# Fitting a nanobody to a RelE/ParE family toxin

How does a binder cover a surface where acidic and basic side chains crowd around small hydrophobic patches? Burying a charge costs it its water, so packing has to come with polar partners. That was the problem posed by two helices and a neighbouring strand of a type II toxin-antitoxin system RelE/ParE family toxin from Planctomycetales.

Target: MSRRVSLTDRARRQLDDAAEWWSKNRSAEQAERWADLFTQAILDLGESAQRQPRARESKSLPIELRELLFGLGKKPSHRALFAIRPDQVVVYAIRHVSQSDVGIDDL

Starting nanobody: EVQLVESGGGVVQPGGSLRLSCVASRITLDIYYMAWYRQTPGNQRDWLATIFIAGFKIYADSVKGRFTVSRDNAKNTVYLQMNSLRPEDTALYYCRDSSNGYWGQGTLVTVSS

Structure prediction before any mutation:
Amino acid sequence: MSRRVSLTDRARRQLDDAAEWWSKNRSAEQAERWADLFTQAILDLGESAQRQPRARESKSLPIELRELLFGLGKKPSHRALFAIRPDQVVVYAIRHVSQSDVGIDDL
Amino acid sequence: EVQLVESGGGVVQPGGSLRLSCVASRITLDIYYMAWYRQTPGNQRDWLATIFIAGFKIYADSVKGRFTVSRDNAKNTVYLQMNSLRPEDTALYYCRDSSNGYWGQGTLVTVSS
Repeated sequence: MSRRVSLTDRARRQLDDAAEWWSKNRSAEQAERWADLFTQAILDLGESAQRQPRARESKSLPIELRELLFGLGKKPSHRALFAIRPDQVVVYAIRHVSQSDVGIDDL
Repeated sequence: EVQLVESGGGVVQPGGSLRLSCVASRITLDIYYMAWYRQTPGNQRDWLATIFIAGFKIYADSVKGRFTVSRDNAKNTVYLQMNSLRPEDTALYYCRDSSNGYWGQGTLVTVSS
């Protein structure tokens, strides 16, 4: 039984920002390909969320964050930070892997 | 599972305009983007445009400046406004969302005098 997967308003804006980065820095076609595959990986969290590792930030926060790493090549470019609730997976942030750790104010 | 239904196709003269609609059968507001594709007989589907969940838009070079994608969340509908239509835009047009459901029937656009 899969869980519903949802994004906070902030995570939604961050998804768009990442797509824009790909579009400007590579091509519109690469942005579309990245977005198609990444959003599919995010939706797959409905089945796989409990298998994903805890994010390094989790120990510093009042919620248990896990991370989904994703990239088009061999190395991940982005991470989705999420928490598991009984009936849903909530994605709080989508960040490039090089960005600094999230804090409570980033969620 | 979300079903998407395309409509708004028809016959139009070169230089004309047409607006296509893509209506979701259920509310799917948690995570999605919506994309438009088109296909001619014997060829693969070509990606045209995508609108992302917070409104960022991208376009294939072949349609940039002529086509505009937009969304009305209250109606669960994404639109493709097609201007300055050319005979080579004649095709079957499809929409798809991030759930990657099955391809539907599409809506036919014919551009001819």

All structures and binding outcomes here were computed, not measured at the bench. Numbering runs sequentially along each chain, without an antibody scheme. Each step swapped nanobody residues in the running best, at first the starting design, and only predicted gains were carried forward.

## Step 1: Tryptophan in place of Phe52, histidine in place of Phe56

In CDR2, Phe52 packed against target Ala19 and Ala35, and Phe56 against target Asp16, Ala19, Glu20 and Ser23. Given both swaps, the variant was expected to fall far short of the running best in binding. No reliable pose emerged, leaving the cause unclear.

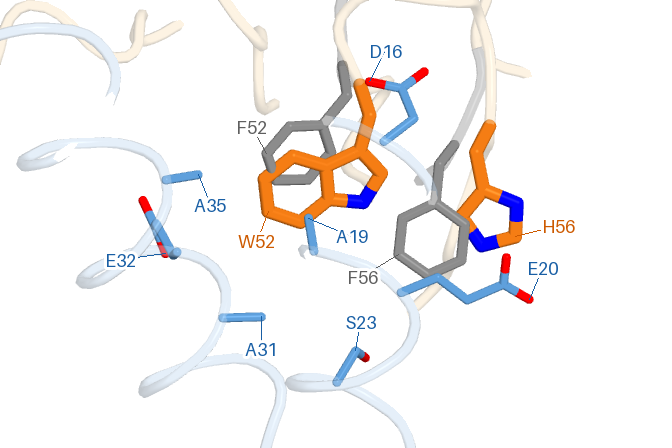
Trp52 and His56 near target Asp16, Ala19 and Ala35, with old side chains gray, new ones orange and target residues blue. Only one of the repeated predictions is pictured each time, with dashes for its possible hydrogen bonds; the text goes by what most predictions agree on, which may be fewer bonds.

## Step 2: Asparagine in place of Asp30

Asp30, in CDR1, lay along the target's strand and formed a salt bridge with its Arg4. My read on the prediction: probably no real difference in affinity. Asn30 only grazed the strand, while the binder's Thr50 gained a hydrogen bond to target Glu32. The salt bridge seemed dispensable.

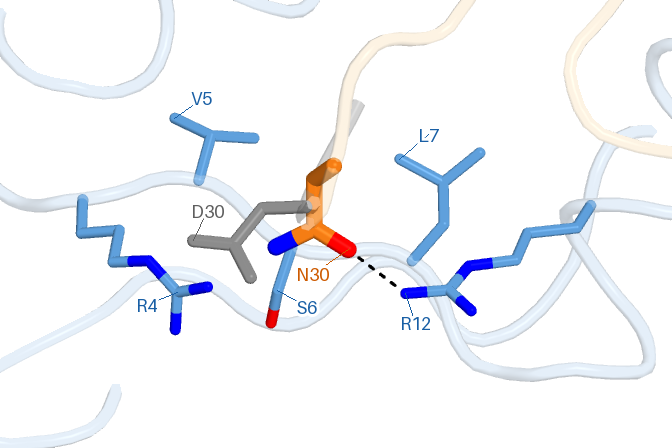
Asparagine in place of Asp30, beside target Arg4, Val5 and Ser6.

## Step 3: Asparagine in place of Asp30, tyrosine in place of Ser98

Asp30 still paired with target Arg4; Ser98, in CDR3, skimmed target Thr39, Gln40 and Leu43. The predicted call: better binding, and both swaps were kept. Asn30 touched target Ser6 and made a backbone hydrogen bond to Arg12. Tyr98 packed against target Glu32 and Asp36, hydrogen-bonding to Glu32. Since Asn30 alone had been neutral, the tyrosine probably made the difference.

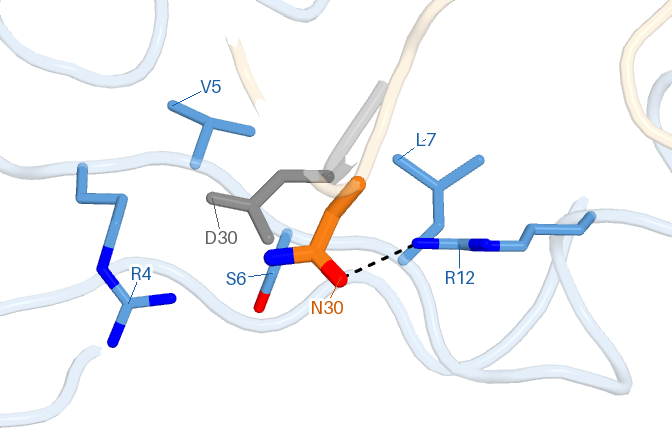
Asparagine in place of Asp30, near target Ser6 and Arg12.

## Step 4: Isoleucine in place of Asn30

Asn30 contacted target Ser6 and Arg12. Isoleucine was a predicted loss for binding. It traded those contacts for target Val5, suggesting that a branched hydrocarbon suited this polar spot poorly.

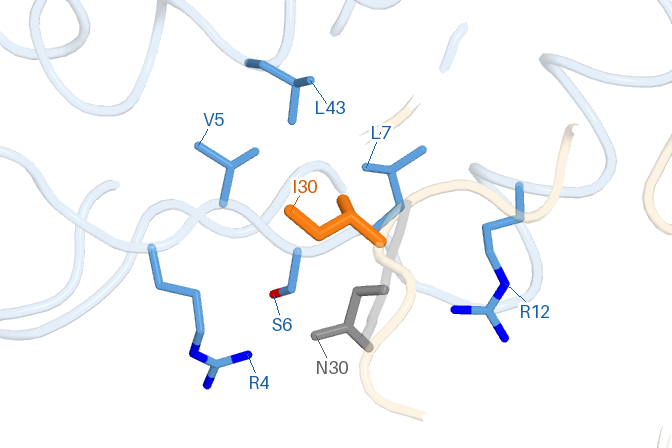
Isoleucine in place of Asn30, near target Val5, Ser6 and Arg12.

## Step 5: Tyrosine in place of Phe56

Phe56 lay across the target helix from Asp16 to Ser23, its backbone bonded to Asp16. The tyrosine variant looked like a better binder in the model and became the running best. Its contacts were unchanged, so they did not explain the gain.

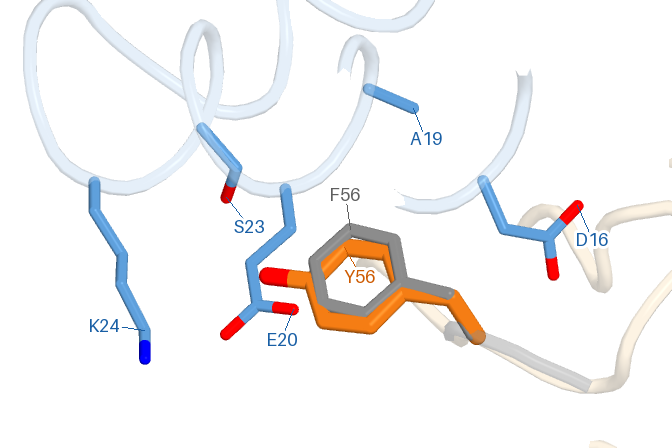
Tyrosine in place of Phe56, against target Asp16, Ala19, Glu20 and Ser23.

## Step 6: Threonine in place of Ile58

Ile58, in CDR2, covered target Ala28, Ala31 and Glu32. Given threonine, the variant was expected to bind less well than the running best. Thr58 only brushed target Ser23 and Ala28. The lost packing apparently outweighed a new hydrogen bond from binder Tyr56 to target Ser23.

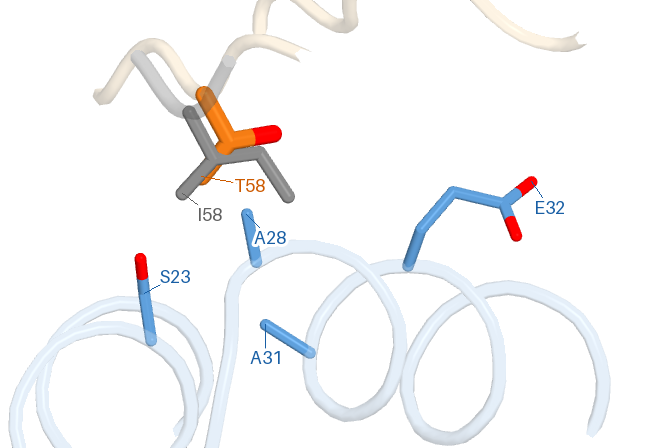
Threonine in place of Ile58, near target Ala28, Ala31 and Glu32.

## Step 7: Serine in place of Leu29, phenylalanine in place of Tyr56

Leu29, in CDR1, had no lasting target contact by now; Tyr56 spanned target Asp16 to Ser23. My read on the computed result: probably a gain in affinity, and both swaps were kept. Ser29 grazed target Val5, and Phe56 kept the tyrosine's contacts. The binder's Asn30 gained packing with target Arg12, and its Phe52 with target Asp16. Only Ser29 distinguished this design from that of step 3, so it likely helped, perhaps by letting CDR1 settle.

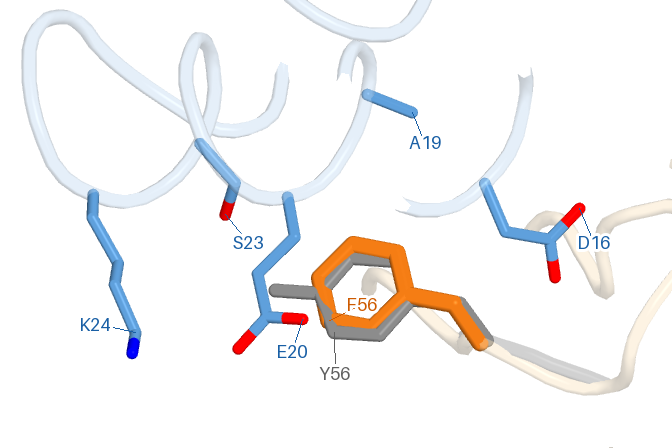
Phenylalanine in place of Tyr56, against target Asp16, Ala19, Glu20 and Ser23.

## Step 8: Asparagine in place of Tyr33, phenylalanine in place of Tyr98

Tyr33, in CDR1, packed against target Leu15 and Thr39 and hydrogen-bonded to Thr39 and the Ala35 backbone. Tyr98 bonded to target Glu32. The predicted call: far worse binding. Asn33 kept only the Thr39 bond, and Phe98 still packed but had no hydroxyl for Glu32. Either loss could have mattered.

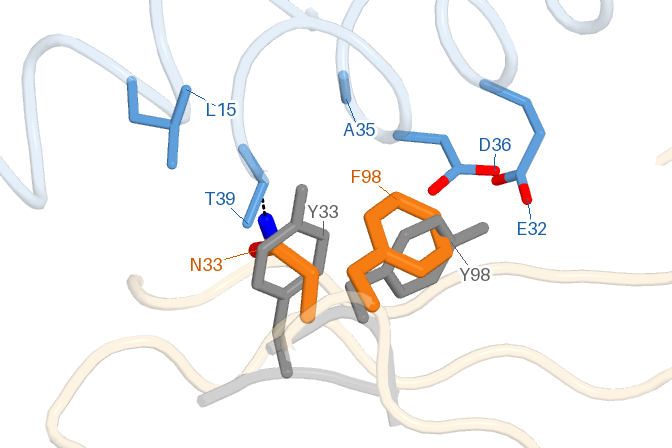
Asn33 and Phe98 in place of tyrosines, near target Leu15, Glu32, Asp36 and Thr39.

## Step 9: Isoleucine in place of Tyr33, proline in place of Tyr98

The same tyrosines covered target Leu15, Thr39, Glu32 and Asp36. This pair was a predicted loss for binding. Both replacements made only glancing contact, probably lacking the rings' reach.

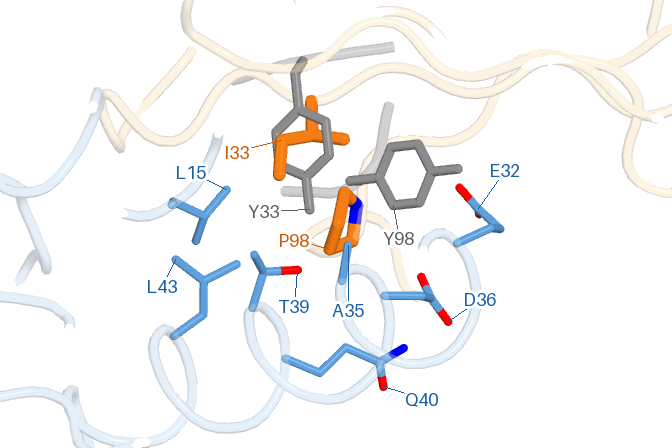
Ile33 and Pro98 in place of tyrosines, near target Leu15, Asp36 and Thr39.

## Step 10: Asparagine in place of Ala54, methionine in place of Ile58

Ala54, in CDR2, nestled against target Arg13 and Asp16; Ile58 covered target Ala28, Ala31 and Glu32. The variant looked like a much worse binder in the model. Asn54 bonded to Asp16 but left Arg13, while Met58 exchanged Ala28 for target Ser23. Either longer side chain may have disturbed the loop's fit.

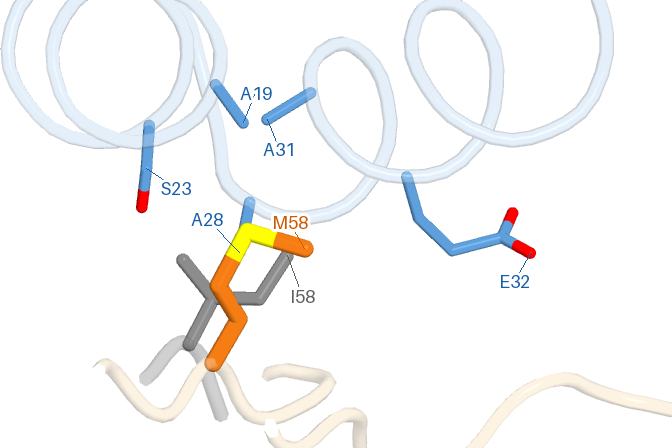
Methionine in place of Ile58, near target Ser23, Ala31 and Glu32.

## Step 11: Threonine in place of Ile53, lysine in place of Arg96

Ile53, in CDR2, packed against target Arg12 and Leu15; Arg96, in CDR3, formed a salt bridge with target Asp36. Given these swaps, binding was expected to fall well below the running best. Lys96 preserved the bridge, but Thr53 lost Leu15. Poorer hydrophobic packing was plausible, though neither swap was tested alone.

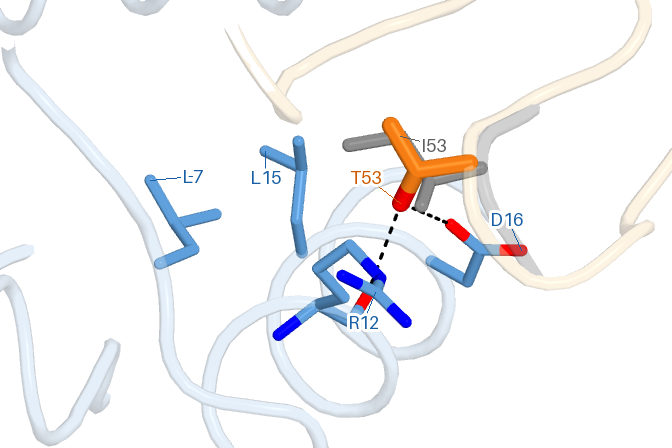
Threonine in place of Ile53, near target Arg12, Leu15 and Asp16.

## Step 12: Phenylalanine in place of Ile31

Ile31, in CDR1, rested on target Val5 and Leu7. My read on the prediction: probably no real change in affinity. The ring also reached target Thr39, Ile42 and Leu43, but binder Asn30 lost packing with target Arg12, perhaps offsetting that.

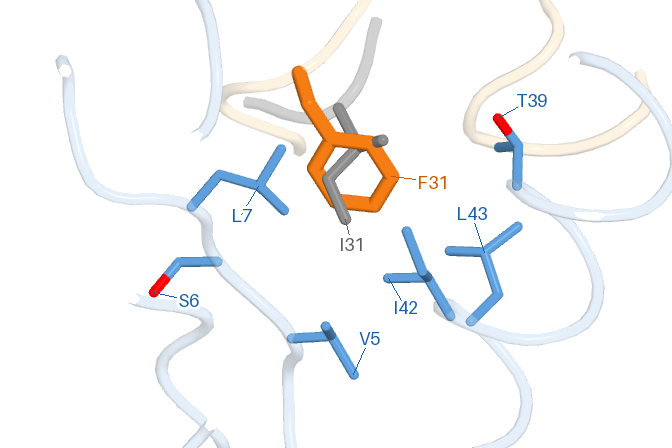
Phenylalanine in place of Ile31, among target Val5, Leu7, Ile42 and Leu43.

## Step 13: Threonine in place of Tyr33

Tyr33 linked target Leu15, Ala35 and Thr39. The predicted call on threonine: worse binding. Thr33 held no stable contact, so this single swap suggested that a hydroxyl was not enough without the ring's reach.

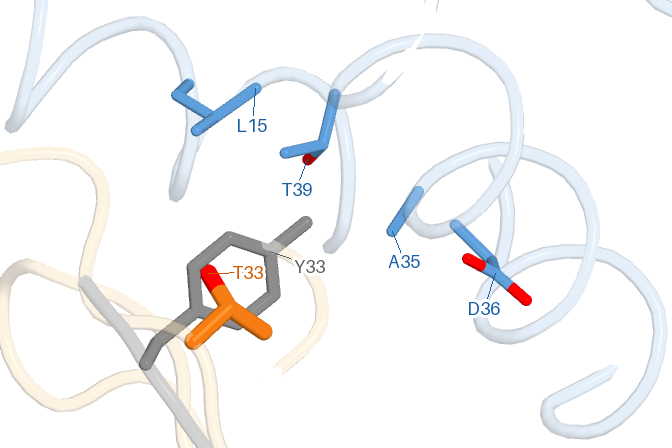
Threonine in place of Tyr33, near target Leu15, Ala35 and Thr39.

## Step 14: Proline in place of Ile53, phenylalanine in place of Tyr98

The backbone of Ile53 hydrogen-bonded to target Asp16, and Tyr98 bonded to target Glu32. The pair was a predicted loss for binding. Both bonds vanished, although Pro53 still packed against target Arg12 and Leu15. Proline has no backbone NH and phenylalanine no hydroxyl, so either missing donor might have been responsible.

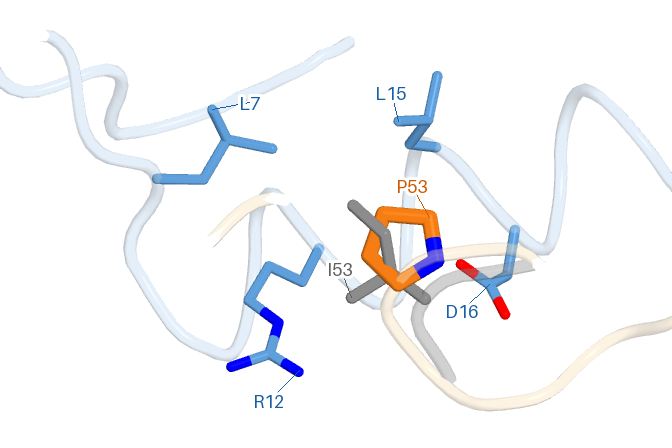
Proline in place of Ile53, beside target Arg12, Leu15 and Asp16.

## Step 15: Leucine in place of Ile31, proline in place of Ile53

Ile31 touched target Val5 and Leu7, and Ile53 touched target Arg12, Leu15 and Asp16. The modelled variant looked like a worse binder than the running best. Leu31 exchanged Val5 for target Leu43, and Pro53 again lost the Asp16 bond, a recurring suspect though never isolated.

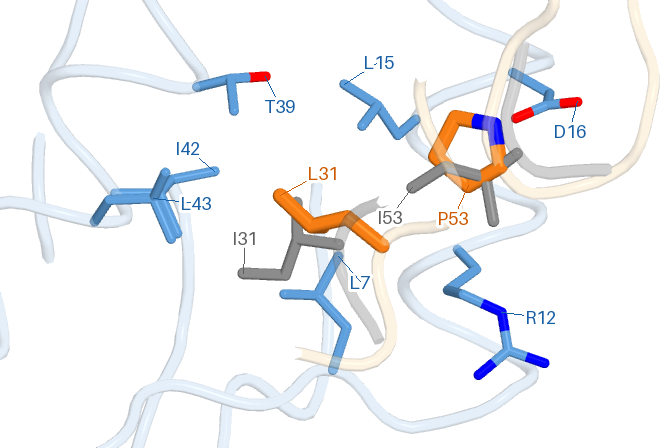
Leu31 and Pro53 in place of isoleucines, near target Leu7, Asp16 and Leu43.

## Step 16: Phenylalanine in place of Ile53, alanine in place of Ser99

Ile53 sat against target Arg12 and Leu15, while Ser99, in CDR3, skimmed target Thr39 and Leu43. Given both swaps, the variant was expected to trail the running best badly in binding. Phe53 kept the isoleucine's contacts, Ala99 grazed Leu43, and binder Asn30 lost packing with Arg12. Such small changes did not explain the large drop.

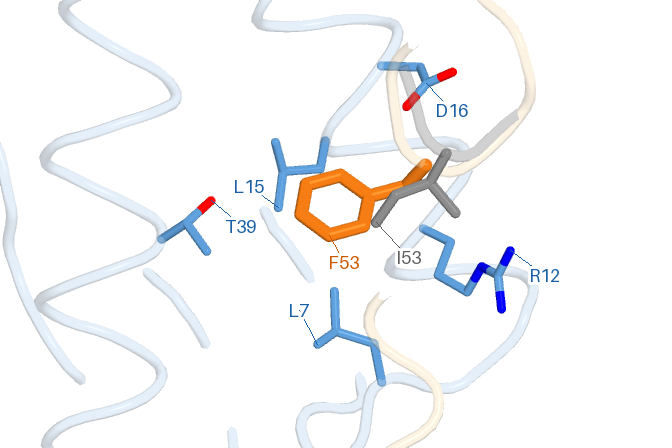
Phenylalanine in place of Ile53, against target Arg12, Leu15 and Asp16.

## Step 17: Asparagine in place of Gly55 and of Tyr59

In CDR2, the Gly55 backbone bonded to target Asp16, and Tyr59 brushed target Ala28. My read on the computed result: probably no real difference in affinity. Both contacts survived, suggesting that neither depended on the side chain.

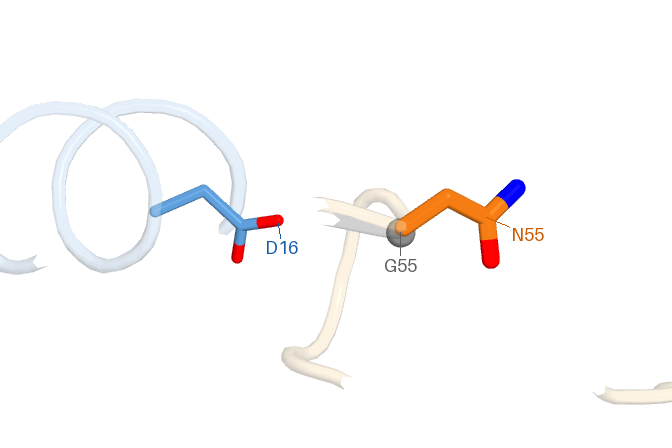
Asparagine in place of Gly55, beside target Asp16.

## Step 18: Isoleucine in place of Thr50, tryptophan in place of Phe56

Thr50, in CDR2, lay lightly against target Glu32; Phe56 spanned target Asp16 to Ser23. The predicted call: far worse binding. The model found no convincing placement, so crowding by the larger side chains remained a guess.

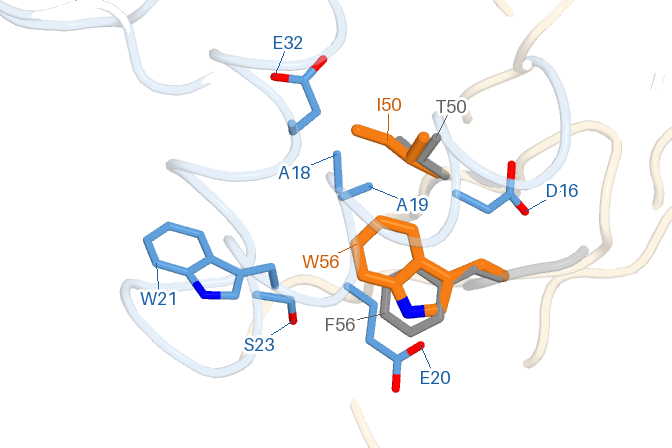
Ile50 and Trp56, laid onto the earlier design's pose, near target Asp16, Ala19, Ser23 and Glu32.

## Step 19: Threonine in place of Asn30, glycine in place of Ala54

Asn30 engaged target Ser6, Arg12 and the Leu7 backbone; Ala54 packed against target Arg13 and Asp16. The pair was a large predicted loss for binding. Thr30 let go of Arg12, and Gly54 kept only its backbone bond to Asp16. Both losses may have contributed.

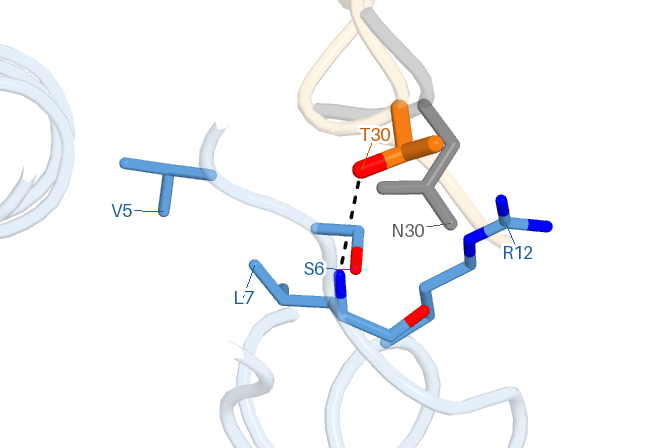
Threonine in place of Asn30, near target Ser6, Leu7 and Arg12.

## What the target asked of a binder

The overall best came from step 7, carrying serine in place of Leu29, asparagine in place of Asp30 and tyrosine in place of Ser98. It had a confidently modelled interface and was predicted to bind far better than the starting nanobody.

Final nanobody: EVQLVESGGGVVQPGGSLRLSCVASRITSNIYYMAWYRQTPGNQRDWLATIFIAGFKIYADSVKGRFTVSRDNAKNTVYLQMNSLRPEDTALYYCRDYSNGYWGQGTLVTVSS

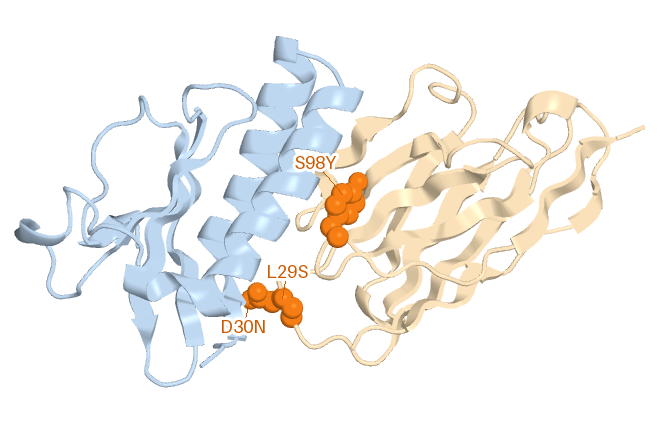
The final complex, with the target pale blue, the binder pale orange and side chains that differ from the start as orange spheres.

The predictions favored pairing this target's acids with hydrogen-bond donors. The backbone of binder residues 53 to 56 gathered around target Asp16, binder Tyr37 and Tyr98 bonded to target Glu32, and binder Arg96 met target Asp36. Binder Asp61 still sat near the like charge of target Glu29.

Around those polar contacts, they favored close packing from the binder: tyrosine at 33, isoleucine at 53 and 58, alanine at 54, phenylalanine at 52, and phenylalanine or tyrosine at 56. Framework Trp47 added packing but was never varied. In CDR1, they preferred serine to leucine at 29, accepted asparagine or aspartate at 30, and allowed isoleucine or phenylalanine at 31.

The clearest swaps to avoid were isoleucine at 30 and threonine at 33 or 58. On weaker evidence from paired swaps, the predictions also discouraged proline at 53, tryptophan at 52 or 56, and removing the hydroxyl of Tyr98.